Interviewer: What surface of the target does the binder cover?

Designer: A largely helical stretch of flagellar assembly protein H from a Planctomycetaceae bacterium. It offers leucines, phenylalanines, methionines and exposed glycines, with arginines alongside. The structures and binding effects we discuss may be plausible, but all are computed, not measured.

Interviewer: The target sequence is: MKMTSSSYSDERARELAWAREKAARDEHGRLLFAREEGRAEGLAQGRSEGLTQGLSQGRAEGLTQGLAQGRAFLSQSLQRMLPLFYPEFTTQEILERIRNIEETERLQEIMNAMIEQKPFEEIAKLL

The starting design, a 64-residue minibinder, is: SDEIERMNLDEAPADIKKNMKKFSALIDMAEDKKNMEEALKKMKIVQKRLKELFKVAERKFAEQ

Predicted structure:
């Protein structure tokens, strides 16, 4: 009777201990899975954001370089137009002055003056 | 022969003028950032044309 009651209490204690241990293992498993899933999502998101930012920055740099190359070609074209349109006024000094103009609008003004065949004096004012 | 050569020289400068105006307009389109990629692509096409036109005009000018 008392031994039976003590044996019953020991068996319940073992059942409760096993249930708690099982619950702890289940919780640990869920935490490990959630941690791994969070890590995987973070890596995928980081790769996606880095790729998007890198592509956007590379495209912006390419567009900026493309525009600068266009301005350089405008300058080079004016240097080739000068001896064709104004052979008597073409000197290395004048060509170098055109090469040193960085403002696209100023190069375009010179271009328009050449195309309209204005007197060289008008082109010289823009150099 | 003289008349044909003179007309060729006159036509080459005219073609250069037309393509330079087009190139300049494309620069403006690209700077306005509207259709910038299309403008830059068209600029490369016009640039290739202008390079050939300059070679022709320069050769004919030197022959005089």
């Amino acid at each position: 009777m008392k031994m039976t009651s003590s044996s019953y209490s020991d068996e319940r204690a073992r059942e409760l201990a096993w249930a708690r241990e099982k619950a702890a293992r289940d919780e640990h498993g869920r935490l490990l899975f959630a941690r791994e899933e969070g890590r995987a999502e973070g890596l995928a998101q980081g790769r996606s954001e880095g790729l998007t930012q890198g592509l956007s920055q590379g495209r912006a740099e390419g567009l900026t370089q493309g525009l600068a190359q266009g301005r350089a070609f405008l300058s080079q074209s004016l240097q080739r137009m000068l001896p064709l349109f104004y052979p008597e006024f073409t000197t290395q000094e004048i060509l170098e002055r055109i090469r040193n103009i960085e403002e696209t609008e100023r190069l375009q003004e010179i271009m328009n003056a050449m195309i309209e065949q204005k007197p060289f004096e008008e082109i010289a004012k823009l150099l | 022969s003289d008349e044909i050569e003179r007309m060729n020289l006159d036509e080459a400068p005219a073609d250069i003028k037309k393509n330079m105006k087009k190139f300049s307009a494309l620069i403006d389109m690209a700077e306005d950032k509207k259709n910038m990629e299309e403008a830059l692509k068209k600029m490369k096409i016009v640039q290739k044309r202008l390079k050939e036109l300059f070679k022709v005009a320069e050769r004919k000018f030197a022959e005089q």

The binder's second and third helices make the contacts. On the second, K21 rests against target I115. Is K21→L likely to strengthen binding?

Designer: Yes, likely, and this variant becomes the running best. L21 touches the same isoleucine. Leucine probably suits that nonpolar neighbour better, offering a branched hydrocarbon surface without lysine's charge.

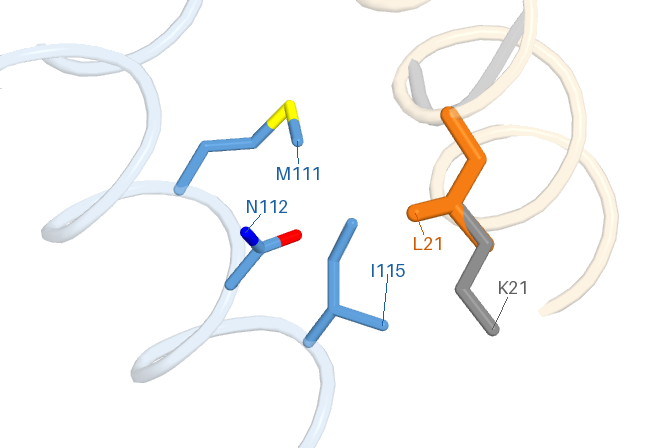
K21→L beside target M111, N112 and I115, with the old side chain gray, the new one orange and the target blue. The close-ups each come from a single predicted structure, whose polar contacts are dashed; the text counts only contacts that most of the models share.

Interviewer: On the third helix, F61 lies against target L84 and P87. How does F61→Y affect recognition?

Designer: Predicted recognition is essentially the same, so the running best stands. Tyrosine keeps both contacts, and its hydroxyl apparently adds little. Some contacts appear elsewhere, including a salt bridge from binder E31 to target R71, without a clear benefit.

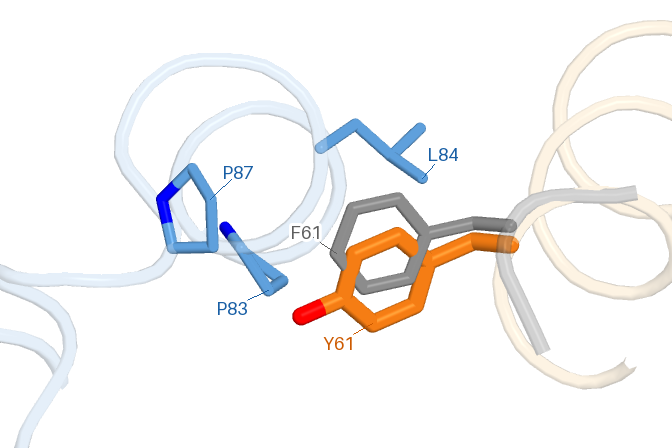
F61→Y with target P83, L84 and P87.

Interviewer: Binder P13 grazes target F85, while Q47 and L50 meet target F73. Are P13→L, Q47→M and L50→Y together neutral?

Designer: No, they are predicted to be very detrimental. The binder sits differently, with L13 on target L63 and L67, and M47 on L74, M111 and I115. Y50 touches target L74 and hydrogen-bonds to the G70 backbone. New contacts evidently need not mean a better fit.

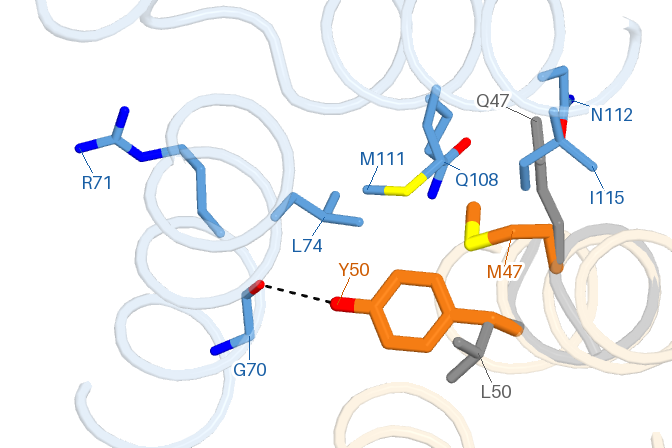
Overlay of Q47→M and L50→Y with target G70, L74, M111 and I115.

Interviewer: Binder K17 touches target F85 and I115, L21 touches I115, and L50 touches F73. Are K17→E, L21→F and L50→K likely to strengthen binding?

Designer: No, they probably weaken it greatly. No reliable binding arrangement emerges. Putting a charge where leucine meets an aromatic ring could be costly, but the three mutations can't be separated.

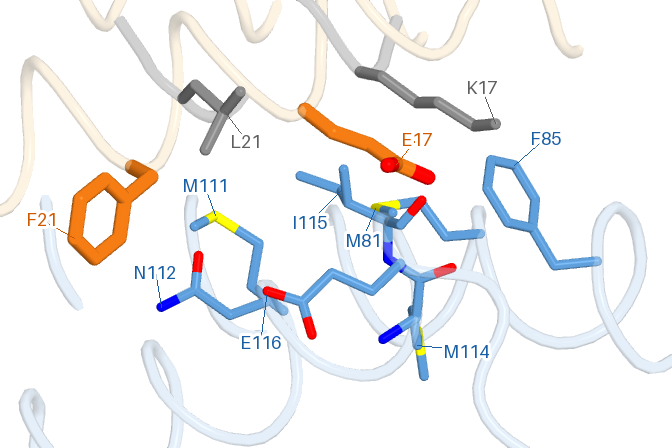
Overlay of K17→E and L21→F with target F85, M111 and I115.

Interviewer: Binder P13 and M43 only brush target F85 and G70, respectively. E58 pairs with target R80 and touches L84. What do P13→E, M43→W and E58→D do to recognition?

Designer: It looks essentially unchanged in the prediction, so they aren't kept. E13 contacts target F85, D58 retains the salt bridge, and W43 spreads over target G66, L67 and G70. Glycines lack side chains, which may leave room for the ring.

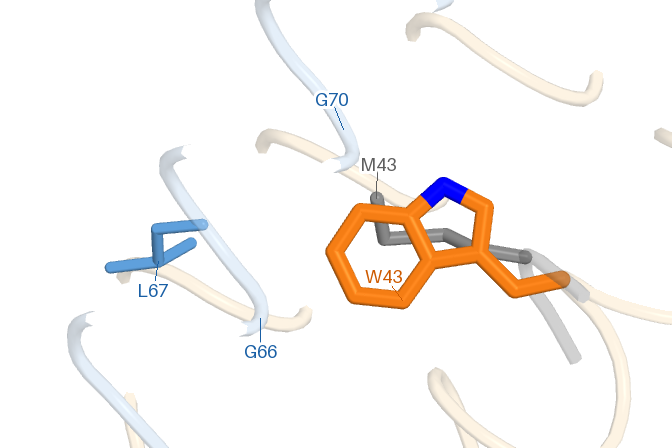
M43→W with target G66, L67 and G70.

Interviewer: Binder L50 and K51 both contact target F73, and F61 meets L84 and P87. Is combining L50→S, K51→Y and F61→Y neutral?

Designer: No, predicted binding is far worse. In a different arrangement, S50 skims target L74 and Q108, Y51 meets Q108, and Y61 moves to L63 and L67. Since F61→Y alone is tolerated, suspicion falls on disturbing the cover over target F73.

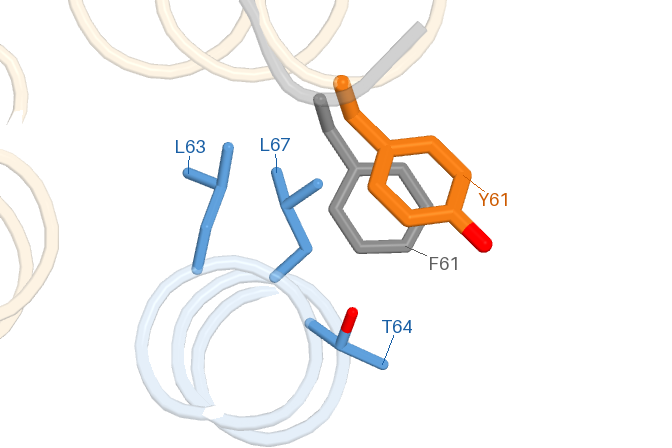
Overlay of F61→Y with target L63, T64 and L67.

Interviewer: Binder E31 touches target L67, M43 grazes G70, and E58 contacts R80 and L84. Are E31→V, M43→L and E58→R likely to strengthen binding?

Designer: No, they probably weaken it severely, and the binder's placement becomes uncertain. R58 would face target R80 with a like charge, though that is only one possible cause.

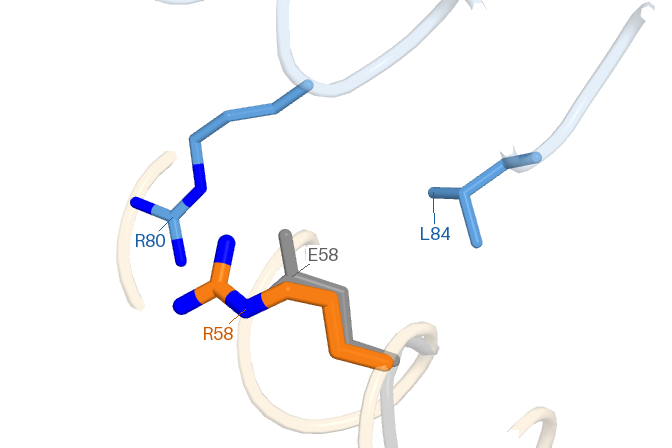
Overlay of E58→R with target R80 and L84.

Interviewer: Binder L21 sits on target I115, S24 hydrogen-bonds to Q108 and touches M111, and K55 barely reaches R80. Help me understand the effect of L21→A, S24→D and K55→E.

Designer: Predicted recognition suffers badly. The binder repositions, with D24 pairing with target R80 and neither A21 nor E55 holding a steady contact. Giving up both the leucine packing and the serine's hydrogen bonding may undo the original fit.

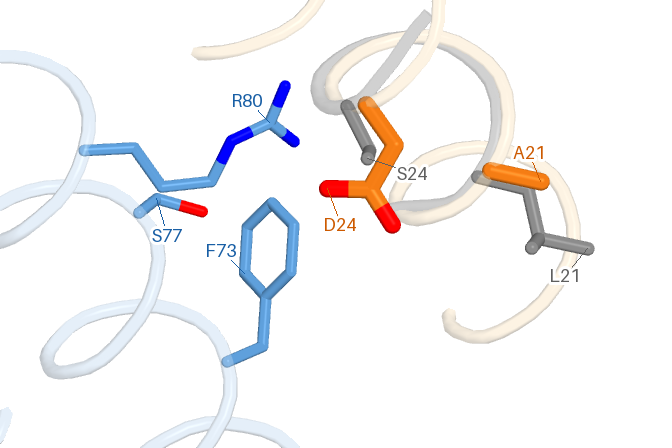
Overlay of S24→D and L21→A with target F73, S77 and R80.

Interviewer: Binder P13 brushes target F85, F23 covers G70, F73 and L74, and F61 meets L84 and P87. Are P13→L, F23→Y and F61→K neutral?

Designer: No, they are predicted to be beneficial, and all three join L21 in the running best. L13 nestles against target L84 and F85. Y23 keeps the ring's contacts and adds a hydrogen bond to the target G70 backbone, while K61 retains L84. Binder E31 also pairs with target R71, and E58 lets go of L84. Fuller nonpolar packing and the new hydrogen bond plausibly help, but no mutation can be credited alone.

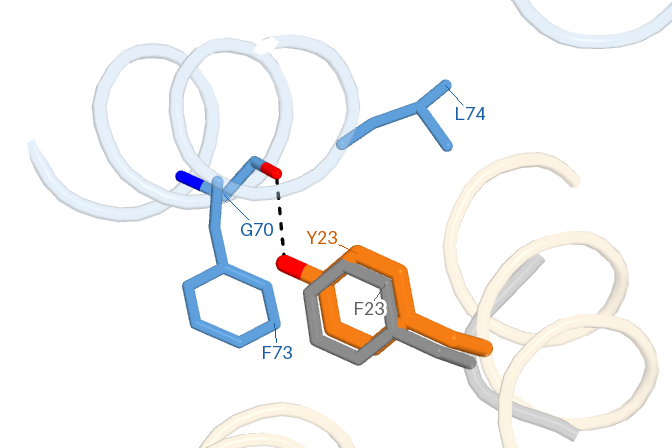
F23→Y with target G70, F73 and L74.

Interviewer: Binder E58 forms a salt bridge with target R80. Is E58→W likely to strengthen binding?

Designer: No, it's probably neutral, and E58 stays. Tryptophan lies against target P83 and L84 instead. Either that packing offsets the lost charge pair, or neither matters much.

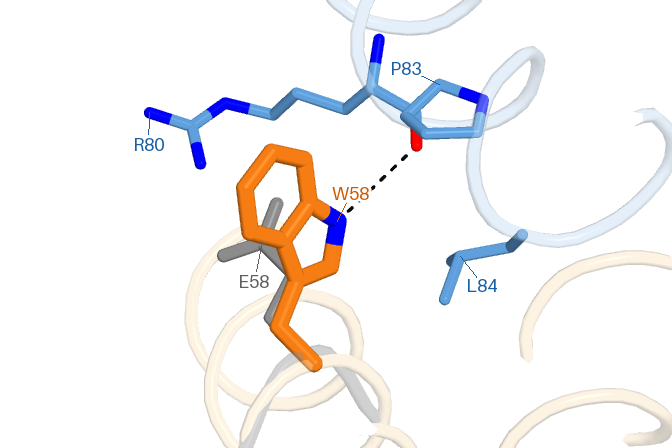
E58→W with target R80, P83 and L84.

Interviewer: Binder A30 makes only glancing contact with target L67. How does A30→G affect recognition?

Designer: It suffers greatly in the prediction. G30 has no stable contact and the binder shifts, so M36 loses target L67 and Q47 loses its hydrogen bond to target Q69. Glycine's flexibility may destabilise the second helix, which would explain so large an effect from so slight a contact.

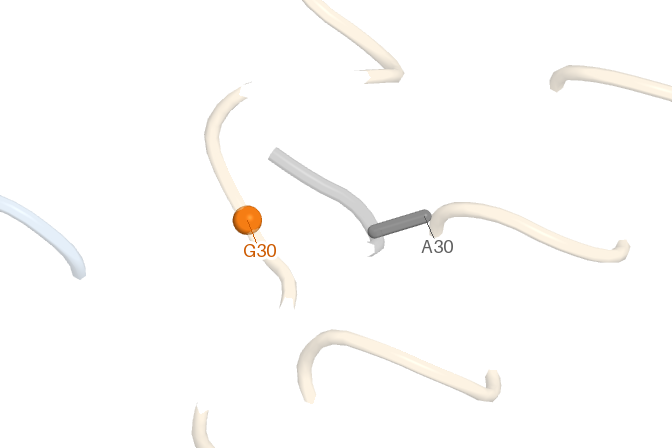
Overlay of A30→G, with no target residue near enough to draw.

Interviewer: Binder Y23 hydrogen-bonds to target G70 and touches F73 and L74. E37 pairs with target R59 and touches L63, and F54 lies among target S77, R80, M81 and L84. Are Y23→W, E37→L and F54→Y neutral?

Designer: No, they are expected to be highly detrimental, with no dependable complex predicted. Enlarging two well-surrounded rings might crowd the interface, and leucine cannot keep the salt bridge.

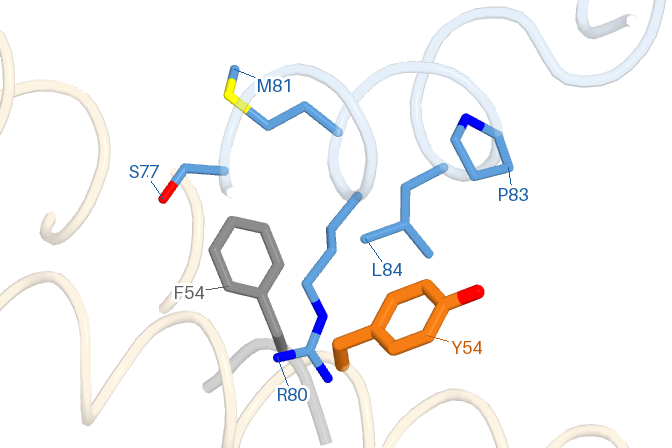
Overlay of F54→Y with target S77, R80, M81 and L84.

Interviewer: Binder E31 pairs with target R71 near the like-charged E105. Q47 hydrogen-bonds to target Q69 and touches F73, and F54 occupies its site by target M81 and L84. Are E31→T, Q47→N and F54→E likely to strengthen binding?

Designer: No, they probably weaken it greatly, leaving no convincing placement. Glutamate seems ill-suited to those nonpolar neighbours, even with target R80 nearby, and the two shortened side chains may miss their partners.

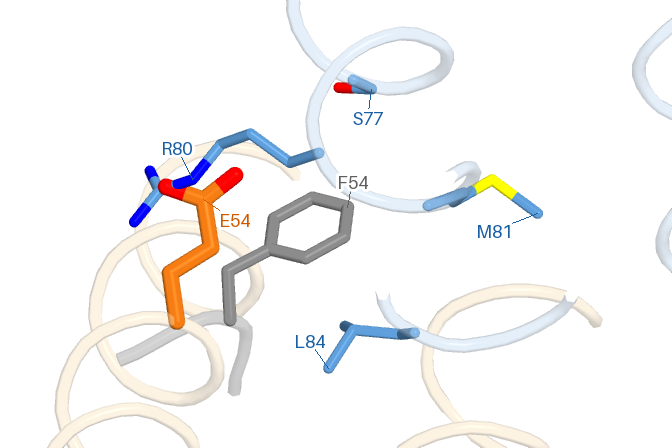
Overlay of F54→E with target S77, R80, M81 and L84.

Interviewer: Binder L13 rests on target L84 and F85. What does L13→F do to recognition?

Designer: Predicted recognition falls sharply. F13 meets target I115 instead, and as the binder shifts, S24, E31 and M36 lose target M111, R71 and L67, respectively. Both residues are hydrophobic, so the ring's size or shape is the likely problem.

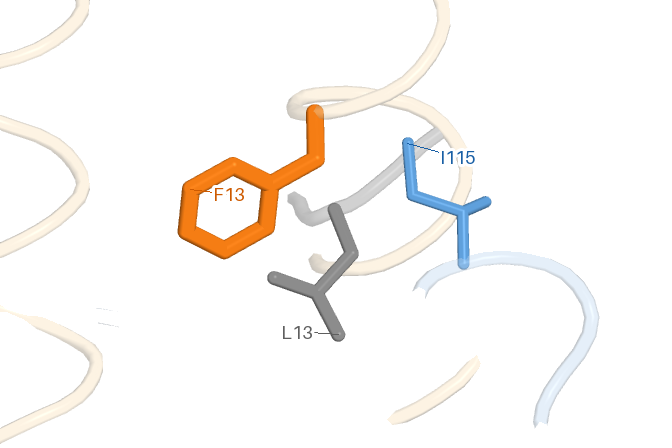
Overlay of L13→F with target I115.

Interviewer: Binder E31, E37 and E58 pair with target R71, R59 and R80, respectively. Are E31→D, E37→L and E58→N neutral?

Designer: No, predicted binding is much worse, and no position is trustworthy. Two negative charges vanish and the third has less reach. These pairs may matter collectively, although the one at binder position 58 is replaceable alone.

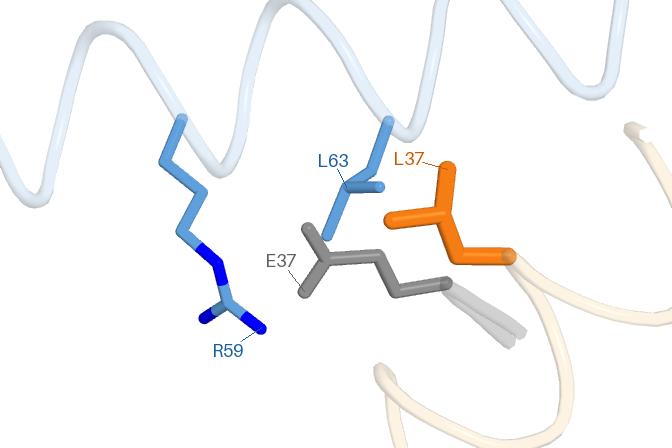
Overlay of E37→L with target R59 and L63.

Interviewer: Binder L13 meets target L84 and F85, Y23 covers G70, F73 and L74, and E58 pairs with R80. Are L13→Y, Y23→K and E58→A likely to strengthen binding?

Designer: No, they probably weaken it drastically, and the prediction doesn't settle on a complex. Tyrosine may repeat phenylalanine's trouble at binder position 13, while K23 would bring a charge to a nonpolar patch.

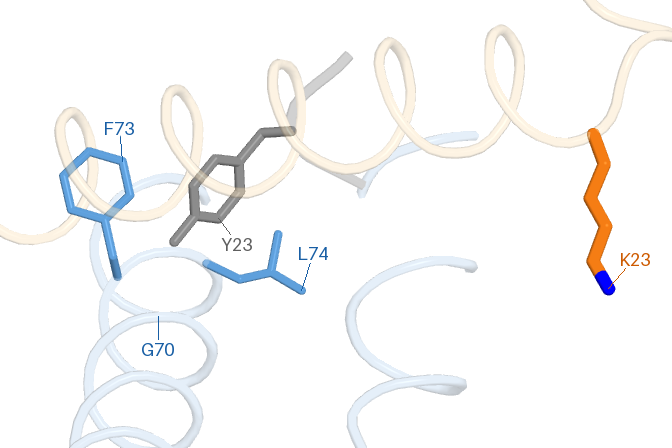
Overlay of Y23→K with target G70, F73 and L74.

Interviewer: Binder L40 lies on target L63, G66 and L67. How does L40→Q affect recognition?

Designer: It looks essentially the same in the prediction, and L40 stays. Glutamine only skims those residues, and binder E31, E37 and M43 lose target R71, L63 and G70, respectively. The contacts don't explain why this costs so little.

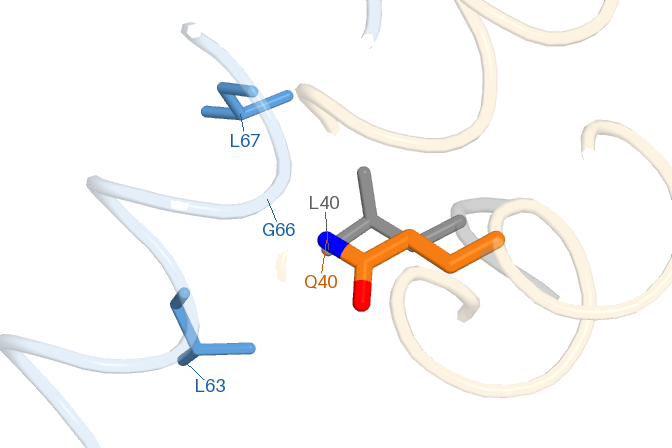
L40→Q with target L63, G66 and L67.

Interviewer: Binder M36 touches target L63 and L67, L50 touches F73, and F54 meets S77, R80, M81 and L84. Are M36→V, L50→F and F54→Q neutral?

Designer: No, they are predicted to be very detrimental, with no credible bound arrangement. Losing the ring at binder position 54 is one suspect, but shortening M36 or enlarging L50 could also spoil the fit.

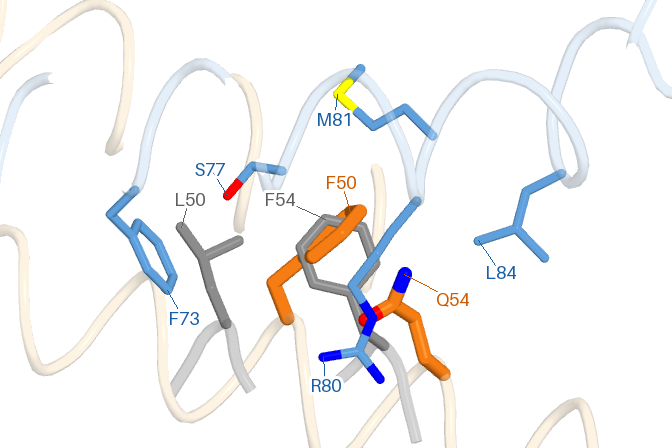
Overlay of F54→Q and L50→F with target F73, M81 and L84.

Interviewer: Binder I27 touches target L74, M43 touches G70, and F54 has those same neighbours. Are I27→P, M43→G and F54→Q likely to strengthen binding?

Designer: No, they probably weaken it greatly, and the binder's position is unresolved. Proline and glycine both tend to disrupt helices, so the fold may suffer along with the packing.

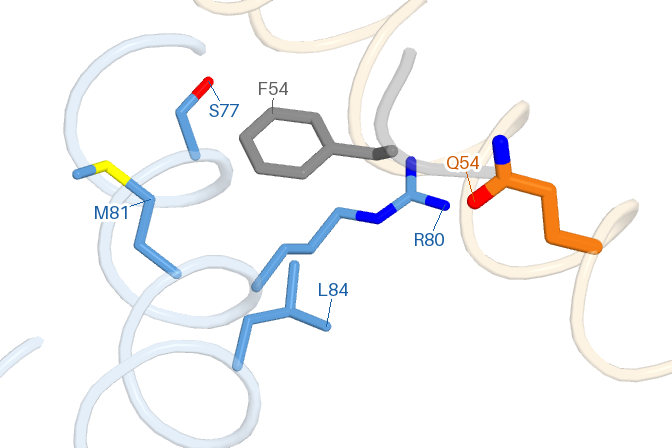
Overlay of F54→Q with target S77, R80, M81 and L84.

Interviewer: Which design is best overall?

Designer: The one carrying P13→L, K21→L, F23→Y and F61→K. It is predicted to bind far better than the start, with a confidently modelled interface. Its sequence is: SDEIERMNLDEALADIKKNMLKYSALIDMAEDKKNMEEALKKMKIVQKRLKELFKVAERKKAEQ

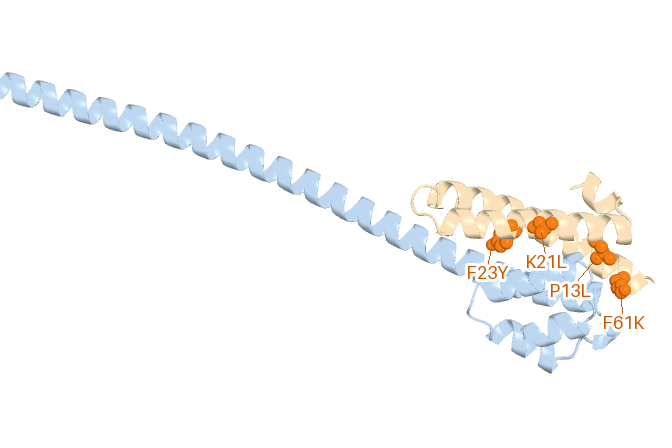
The final complex, with the target pale blue, the binder pale orange and the mutated side chains as orange spheres.

Interviewer: So what does this target want from a binder?

Designer: The predictions favor well-fitted nonpolar side chains on intact helices. That means leucine at binder position 21 against target I115, leucine rather than an aromatic at 13 against L84 and F85, and tyrosine at 23 over G70, F73 and L74. They also favor keeping binder L50 on target F73 and F54 by target M81 and L84, although those are only changed in combinations.

Among polar contacts, the best design keeps binder S24 and D28 hydrogen-bonded to target Q108, with glutamates facing the target's arginines. Binder positions 40, 43, 58 and 61 tolerate some substitution. The predictions argue against glycine at binder position 30 and, less directly, against charges in the nonpolar patches or removing several salt bridges at once.